Antibody mutations at the surface of a Protofrankia carrier domain

The target was a carrier domain-containing protein from Protofrankia, possibly just one domain of it: MSVEATGNTRSVVTPTTICEILVERAGADPDVFLGNEHLSLTELQIDSLAVLELQAVIVERFGVEIPDEAVTMTVSEIAAVVNENL

The starting binder was an antibody Fv with heavy-chain (VH) and light-chain (VL) variable domains: VH: QVQLVQSGAEVKKPGASVKVSCKASGYTSTNYAIHWVRQAPGQGLEWMGWINFGSGVANYTQMFQGRVTMTRDTSISTAYMEVSRLRSDDTAVYYCARRVSKTSIYFNLEVWGKGTTVTVSS VL: QSALTQPPSASGSPGQSVTISCTGTSSDVGGYNYVSWYQQHPGKAPKLMIYEVSKRPSGVPDRFSGSKSGNTASLTVSGLQAEDEADYYCSSSDSFGPMVFGGGTKLTVL

A model of the two together, with the target as the first chain:
């Protein structure tokens, strides 16, 4: 089913990684992402509680803090921020 | 017991429409999207699009925009795919398929209908 | 509209191993898209054999394995058996879609 990340020396966070976290940990409907790569989390109707869960998971797994403004970012932009700060 | 039961074969003339049904059983249909895939004779698989069974929202590939409509009836757990203005190159087997889990973002199409053969000839 | 390139045919003798390739681009197979593999016998619906590049669904024998390197995913069928003779399709997708299939590979067991 799932493969645990070995969060150490060679982590690459993809847009799909962010989607997985939102679905698995924050309860997002996976179908909202289809055809919607250019939409922000707010435009996808992903609420602030889901964003708080995403922030917590990203700190836990990658040691990176993403800003509260992530709610206005696309999944790809969030992935880029995480990768830039690894 | 999880299965998708599709309607029977259709023979149509160019310019007509065809509507294929896909009845879900053995699971809660509103928890899963239904994907449609076609296969022309001797050819490969071609993904057409999907419908979220719960919301009724559908998405189609660009190639099928304007000619394909995907709908569902939640009261009878049935999805439908309709192709209008049929051409001879629409002759194909049309499959409905369900992914493994509502909570998966992956297009792991594990459950497939047996297919519906649509023949378009004059 | 397949953007994924597969060889049109492959063959092997019983007991041998065969690898079928599926080549995309750096923006799909070489990027963050997941790859799946489907087996299709004549007149039958496709069957999911491999998902997420290398994972097997329950009931698929471990002689089917998947891998990825660069822009190319591979399905390896080891210990070939007569029933492995079928068409094999790779597919690529991400969380945004669309799903794309390769052109298919006809595997013949000699």

The site combined helical target residues, including Thr16, Cys19, Glu20, Val23, Pro30, Asp31 and Phe33, with loop residues Asp29 and Leu34 through Glu37. Numbering runs sequentially along each chain, and residues without a heavy-chain or light-chain label belong to the target. Every structure here was modeled, and every statement about binding is a prediction drawn from those models, not a measurement. Each variant was built on, and compared with, the best design so far, called the current lead.

The first variant combined heavy-chain Ile105 to Val with light-chain Phe96 to Thr, and it scored below the starting design. In CDR-H3, the isoleucine had rested against Thr16, Cys19, Glu20 and Val23. In CDR-L3, the phenylalanine had contacted Pro15, Cys19, Phe33, Glu37 and Val75. The variant could not be placed reliably. Small, polar threonine may have covered that largely nonpolar patch poorly, though the mutations were not tested separately.

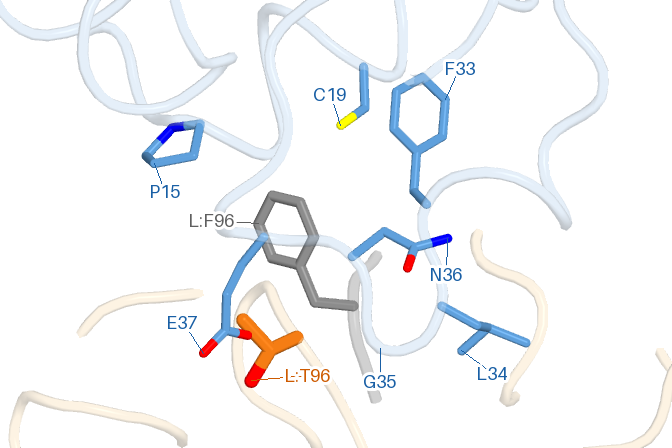
Light-chain Phe96 to Thr, laid onto the earlier pose near Pro15, Cys19 and Phe33, with the old side chain gray, the new one orange and target residues blue. The close-ups each come from a single predicted structure, whose polar contacts are dashed; only those that persist from model to model count as bonds in the text.

Light-chain Tyr32 to Arg and Gly97 to Asn together were predicted to be harmful. The CDR-L1 tyrosine had leaned on Thr14, while the CDR-L3 glycine only grazed Leu34. No dependable pose emerged. Replacing glycine can strain a loop, but these modest contacts did not identify a cause.

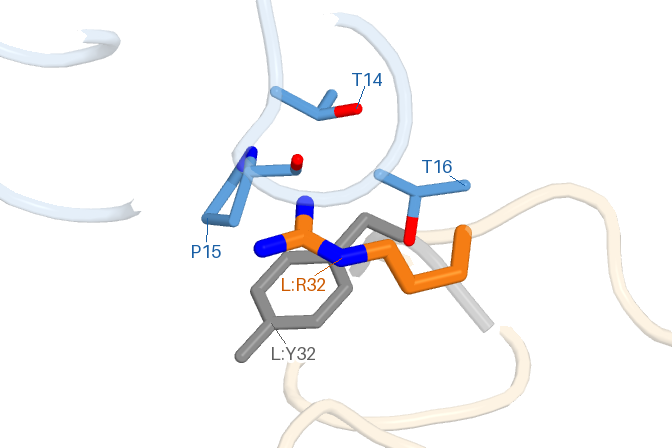
Light-chain Tyr32 to Arg, laid onto the earlier pose near Thr14, Pro15 and Thr16.

With heavy-chain Arg99 to Asn and Ser104 to Gly, both in CDR-H3, predicted binding was weaker. The arginine had lain against Pro30 and formed a salt bridge with Asp31, whereas the serine only brushed Pro30. The new pose was uncertain, but short, neutral asparagine could not have supplied that salt bridge, a plausible reason for the decline.

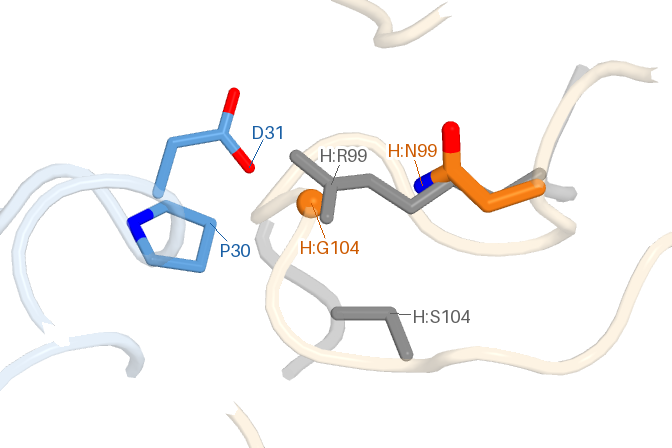
Heavy-chain Arg99 to Asn and Ser104 to Gly, laid onto the earlier pose near Pro30 and Asp31.

Light-chain Tyr32 to Ala, alone, was predicted to be harmless, scoring about level with the starting design. The Thr14 contact disappeared, and alanine made no lasting contact in its place. The ring therefore seemed dispensable, although the mutation was not kept.

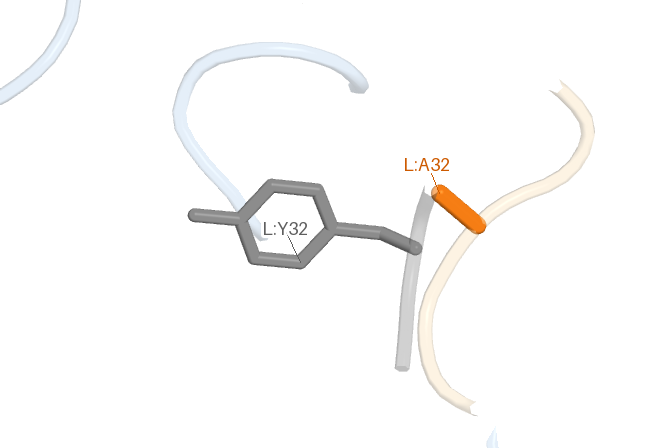
Light-chain Tyr32 to Ala, with the old binder laid onto the new pose and no target residue close enough to draw.

Heavy-chain Ile105 to Val, paired with light-chain Gly31 to Arg, scored above the starting design and became the current lead. Valine retained the contacts with Cys19, Glu20 and Val23 but gave up Thr16, which light-chain Ser95 now engaged. Heavy-chain Asn52 gained a hydrogen bond to the Leu34 backbone, while light-chain Phe96 lost Val75 and its backbone bond to Gly35. The CDR-L1 arginine made no persistent contact, though its charge may have suited this acidic target. Neither mutation could be credited alone, but valine's acceptability here pointed to light-chain Thr96 as the earlier problem.

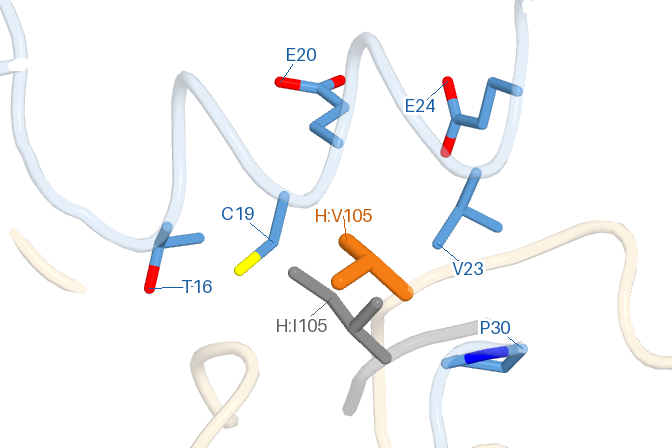
Heavy-chain Ile105 to Val beside Thr16, Cys19, Glu20 and Val23.

Heavy-chain Tyr32 to Lys with Lys102 to Glu was predicted to diminish binding sharply. The CDR-H1 tyrosine had scarcely reached Asp31, but the CDR-H3 lysine had contacted Pro30 and formed salt bridges with Asp29 and Asp31. No reliable pose was found. Glutamate probably turned that attraction into repulsion, and the lysine added elsewhere did not make up for it.

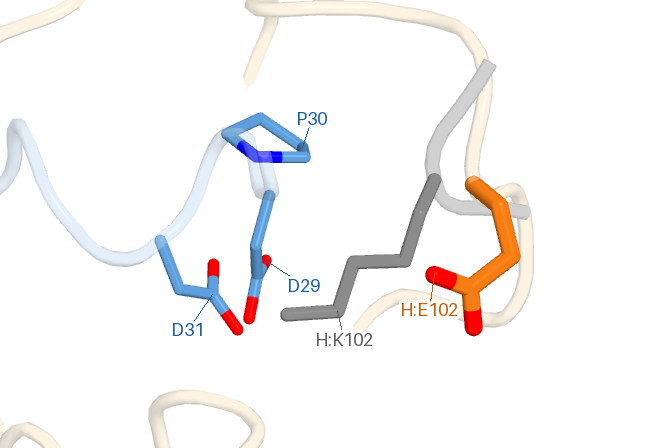
Heavy-chain Lys102 to Glu near Asp29, Pro30 and Asp31.

The variant carrying heavy-chain Ser104 to Asn and light-chain Phe96 to Tyr scored below the current lead. The serine had only skimmed Val23 and Pro30, while the phenylalanine sat against Pro15, Cys19, Phe33 and Glu37. The variant's placement was unresolved. Tyrosine's hydroxyl may have fitted poorly in that patch, or the larger asparagine may have crowded its surroundings.

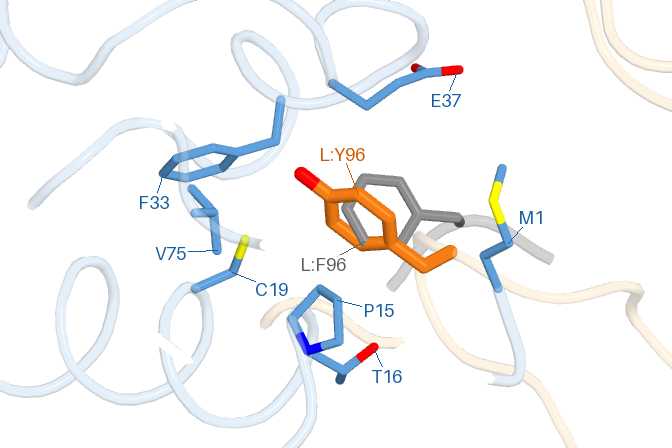
Light-chain Phe96 to Tyr near Pro15, Cys19, Phe33 and Glu37.

For heavy-chain Val57 to Ser plus Arg99 to Tyr, predicted binding was much weaker. The CDR-H2 valine had covered Gly35, and the arginine had paired with Asp31 beside Pro30. The model gave no trustworthy arrangement. Like asparagine before it, tyrosine lacked the positive charge, which again suggested that the salt bridge mattered, although the valine's loss could also have contributed.

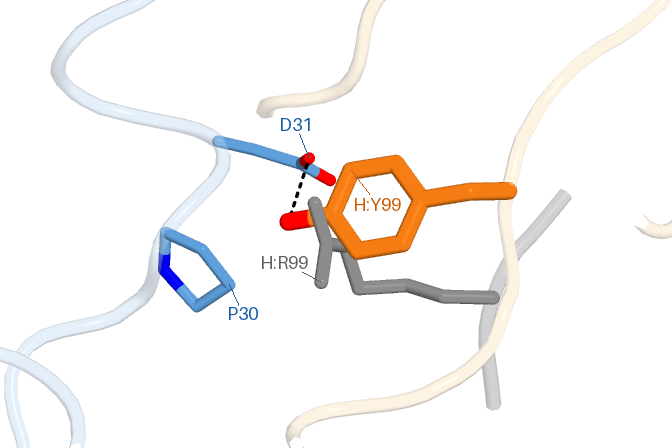
Heavy-chain Arg99 to Tyr near Pro30 and Asp31.

Light-chain Ser95 to Ala, in CDR-L3, was predicted to be helpful and was carried forward. Serine had hydrogen-bonded to Thr16 through both side chain and backbone. Alanine kept the backbone bond and fitted against Thr16 and Cys19. Neighboring light-chain Phe96 recovered Val75 and its bond to Gly35, while heavy-chain Asn52 lost its bonds to the target backbone. A small nonpolar group apparently served better here than a hydroxyl, even at the cost of hydrogen bonds.

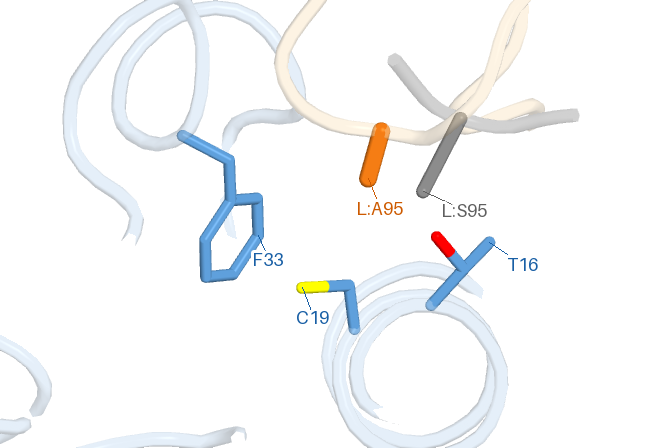
Light-chain Ser95 to Ala beside Thr16, Cys19 and Phe33.

Heavy-chain Ser104 to Ile with Phe107 to Gly scored far below the current lead. The serine had made only glancing contact with Val23 and Pro30, whereas the CDR-H3 phenylalanine had pressed against Leu34. The complex could not be modeled with confidence. Glycine would have removed hydrophobic cover from Leu34 and loosened the loop, though the bulkier isoleucine may have shared the blame.

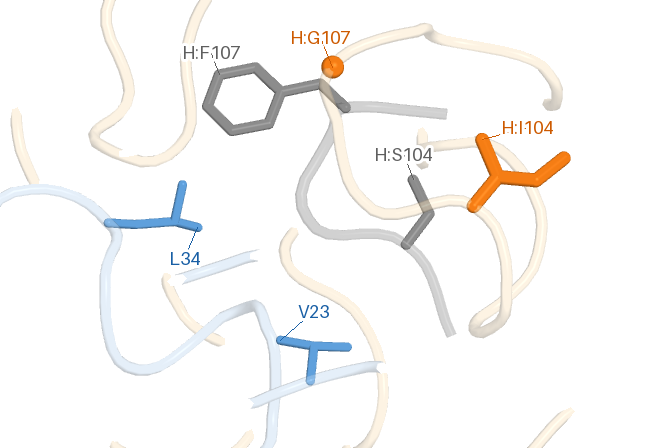
Heavy-chain Ser104 to Ile and Phe107 to Gly near Val23 and Leu34.

Heavy-chain Asn52 to Asp, a single CDR-H2 mutation, was predicted to be very harmful. Asparagine had been in only marginal contact with Asp31, and the variant had no convincing pose. Aspartate is nearly the same size, so charge was the likely cause: it would have brought a carboxylate close to the target's own.

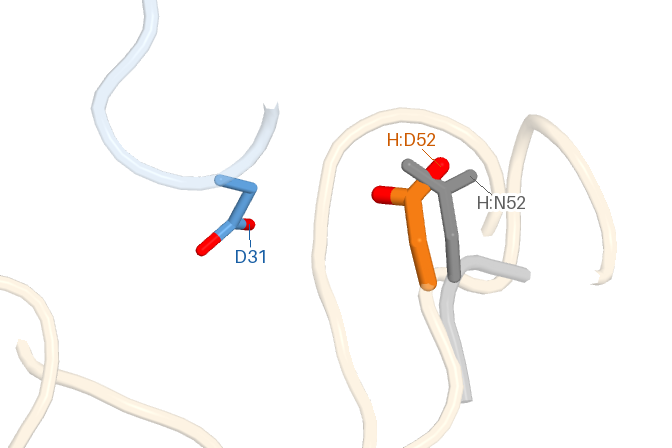
Heavy-chain Asn52 to Asp, laid onto the earlier pose near Asp31.

Light-chain Tyr32 to Ile and Tyr34 to His, both in CDR-L1, were predicted to boost binding, and the pair entered the current lead. Position 32 had no consistent contact before or after. The tyrosine at 34 had hydrogen-bonded to Glu20, which histidine hardly reached. Elsewhere, heavy-chain Asn52 regained bonds to the Asp31 and Leu34 backbones and heavy-chain Trp50 met Gly35, while light-chain Ala95 lost Cys19 and light-chain Phe96 lost Gly35 and Val75. The local contacts did not explain the gain, which may have reflected a reseating of the antibody.

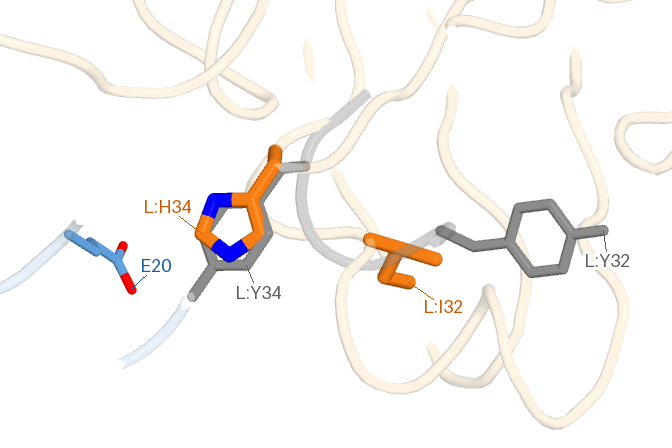
Light-chain Tyr34 to His and Tyr32 to Ile near Glu20, with the old binder laid onto the new pose.

With heavy-chain Asn52 to Lys and Ser55 to Asn, predicted binding was essentially unchanged, and the current lead stayed. Lysine preserved the hydrogen bonds to the Asp31 and Leu34 backbones. At position 55 in CDR-H2, where serine had no regular partner, asparagine bonded to Asn36 and the Gly35 backbone. Additional hydrogen bonds brought no net benefit, perhaps because such exposed groups were already satisfied by water.

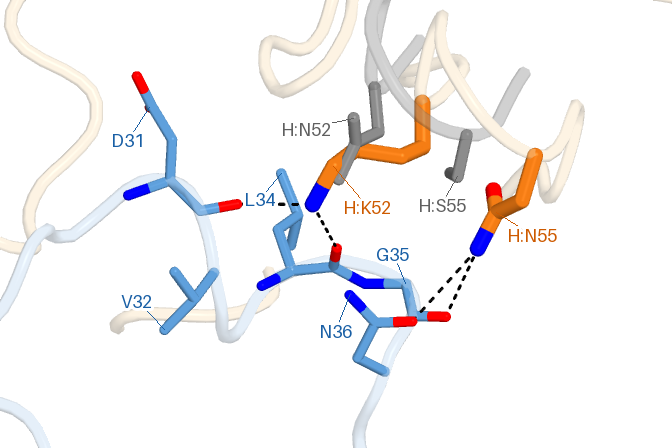
Heavy-chain Asn52 to Lys and Ser55 to Asn beside Asp31, Leu34, Gly35 and Asn36.

Heavy-chain Ser29 to Phe with Asn52 to Lys was predicted to be harmless, but was not adopted. Neither residue at position 29, in CDR-H1, engaged the target consistently. Lysine again kept the backbone bonds and also rested on Leu34, while heavy-chain Val57 lost Gly35. Position 52 thus appeared to accept a neutral or positive hydrogen-bond donor, in contrast to aspartate.

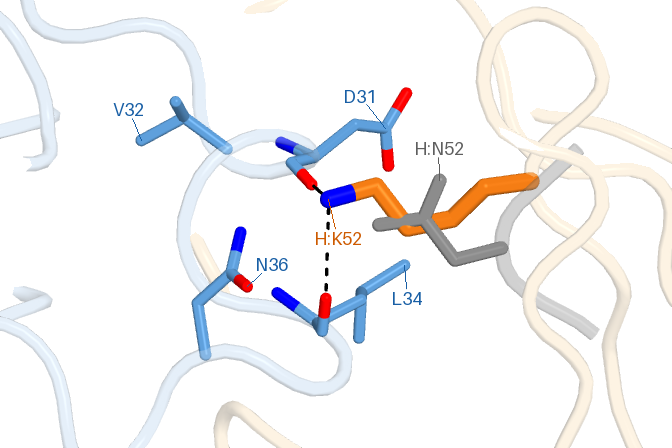
Heavy-chain Asn52 to Lys beside Asp31, Val32, Leu34 and Asn36.

Combining heavy-chain Lys102 to Leu with light-chain Ala95 to Thr was predicted to diminish binding. Leucine lost Pro30 and the salt bridges to Asp29 and Asp31. Threonine hydrogen-bonded to Thr16 through its side chain in place of alanine's backbone bond, and light-chain Phe96 lost Pro15. Both the missing charge and the larger, polar threonine could have been costly.

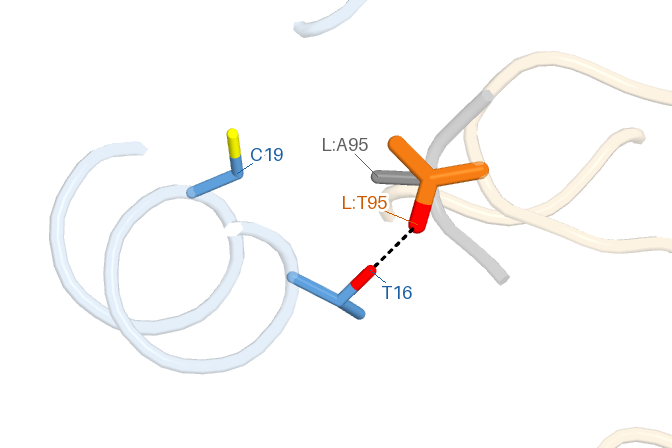
Light-chain Ala95 to Thr beside Thr16 and Cys19.

Heavy-chain Tyr32 to Asn with Lys102 to Asn scored below the current lead. Position 32 still only grazed Asp31. Asparagine at 102 kept Pro30 but formed no salt bridges, and light-chain Ala95 lost its backbone bond to Thr16. Together with the glutamate and leucine variants, this suggested a need for positive charge at heavy-chain 102, though each had carried a second mutation.

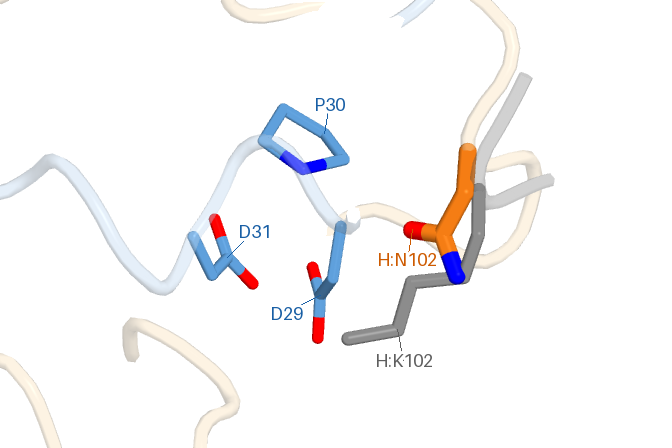
Heavy-chain Lys102 to Asn beside Asp29, Pro30 and Asp31.

After heavy-chain Ala33 to Gly, in CDR-H1, predicted binding was weaker. Alanine had lightly touched Asp31 and Leu34, and glycine gained a backbone hydrogen bond to Asp31. However, heavy-chain Trp50 and Val57 both lost Gly35, and heavy-chain Asn52 lost its bond to Leu34. The methyl group may have helped hold CDR-H2 in position against the target loop.

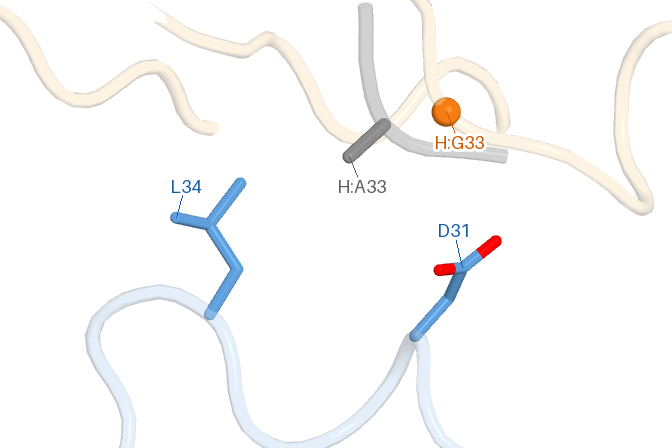
Heavy-chain Ala33 to Gly beside Asp31 and Leu34.

Heavy-chain Val105 to Ile with light-chain Ala95 to Gly scored far below the current lead. Isoleucine met Cys19, Glu20 and Val23 just as valine had. Glycine, however, lost its hold on Thr16 and merely brushed Leu34, and heavy-chain Tyr106 and light-chain Asp94 also lost Thr16. This implicated the glycine, perhaps through added flexibility, without clearing the isoleucine.

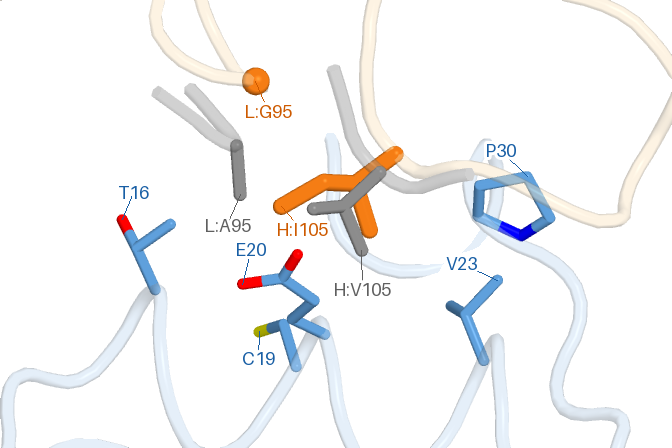
Heavy-chain Val105 to Ile and light-chain Ala95 to Gly near Thr16, Cys19, Glu20 and Val23.

The best design overall carried heavy-chain Ile105 to Val and light-chain Gly31 to Arg, Tyr32 to Ile, Tyr34 to His and Ser95 to Ala. It scored far above the starting design, with a confidently modeled interface.

Its sequence was: VH: QVQLVQSGAEVKKPGASVKVSCKASGYTSTNYAIHWVRQAPGQGLEWMGWINFGSGVANYTQMFQGRVTMTRDTSISTAYMEVSRLRSDDTAVYYCARRVSKTSVYFNLEVWGKGTTVTVSS VL: QSALTQPPSASGSPGQSVTISCTGTSSDVGRINHVSWYQQHPGKAPKLMIYEVSKRPSGVPDRFSGSKSGNTASLTVSGLQAEDEADYYCSSSDAFGPMVFGGGTKLTVL

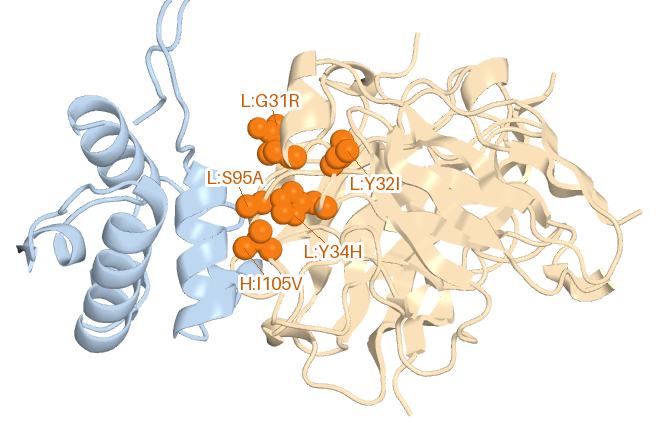
The final complex, with the target pale blue, the binder pale orange and side chains that differ from the start as orange spheres.

The predictions favored positive charge facing Asp29 and Asp31, supplied by heavy-chain Arg99 and Lys102, and a hydrogen-bond donor, asparagine or lysine, at heavy-chain 52. They favored nonpolar cover for Leu34 and Gly35 from heavy-chain Trp50, Val57 and Phe107, with alanine retained at heavy-chain 33. Along the target's Pro15 to Val23 helix, the preferred set was heavy-chain Val105 and Tyr106 with light-chain Ala95 and Phe96: compact aliphatic side chains beside aromatic rings. Much of this evidence came from paired mutations, and heavy-chain Trp50 and Tyr106 were never varied. The light-chain tyrosines at 32 and 34 appeared replaceable. The predictions argued against acidic residues near Asp31, loss of the basic CDR-H3 side chains, polar replacements for light-chain Phe96, and glycine in place of side chains that supported the interface.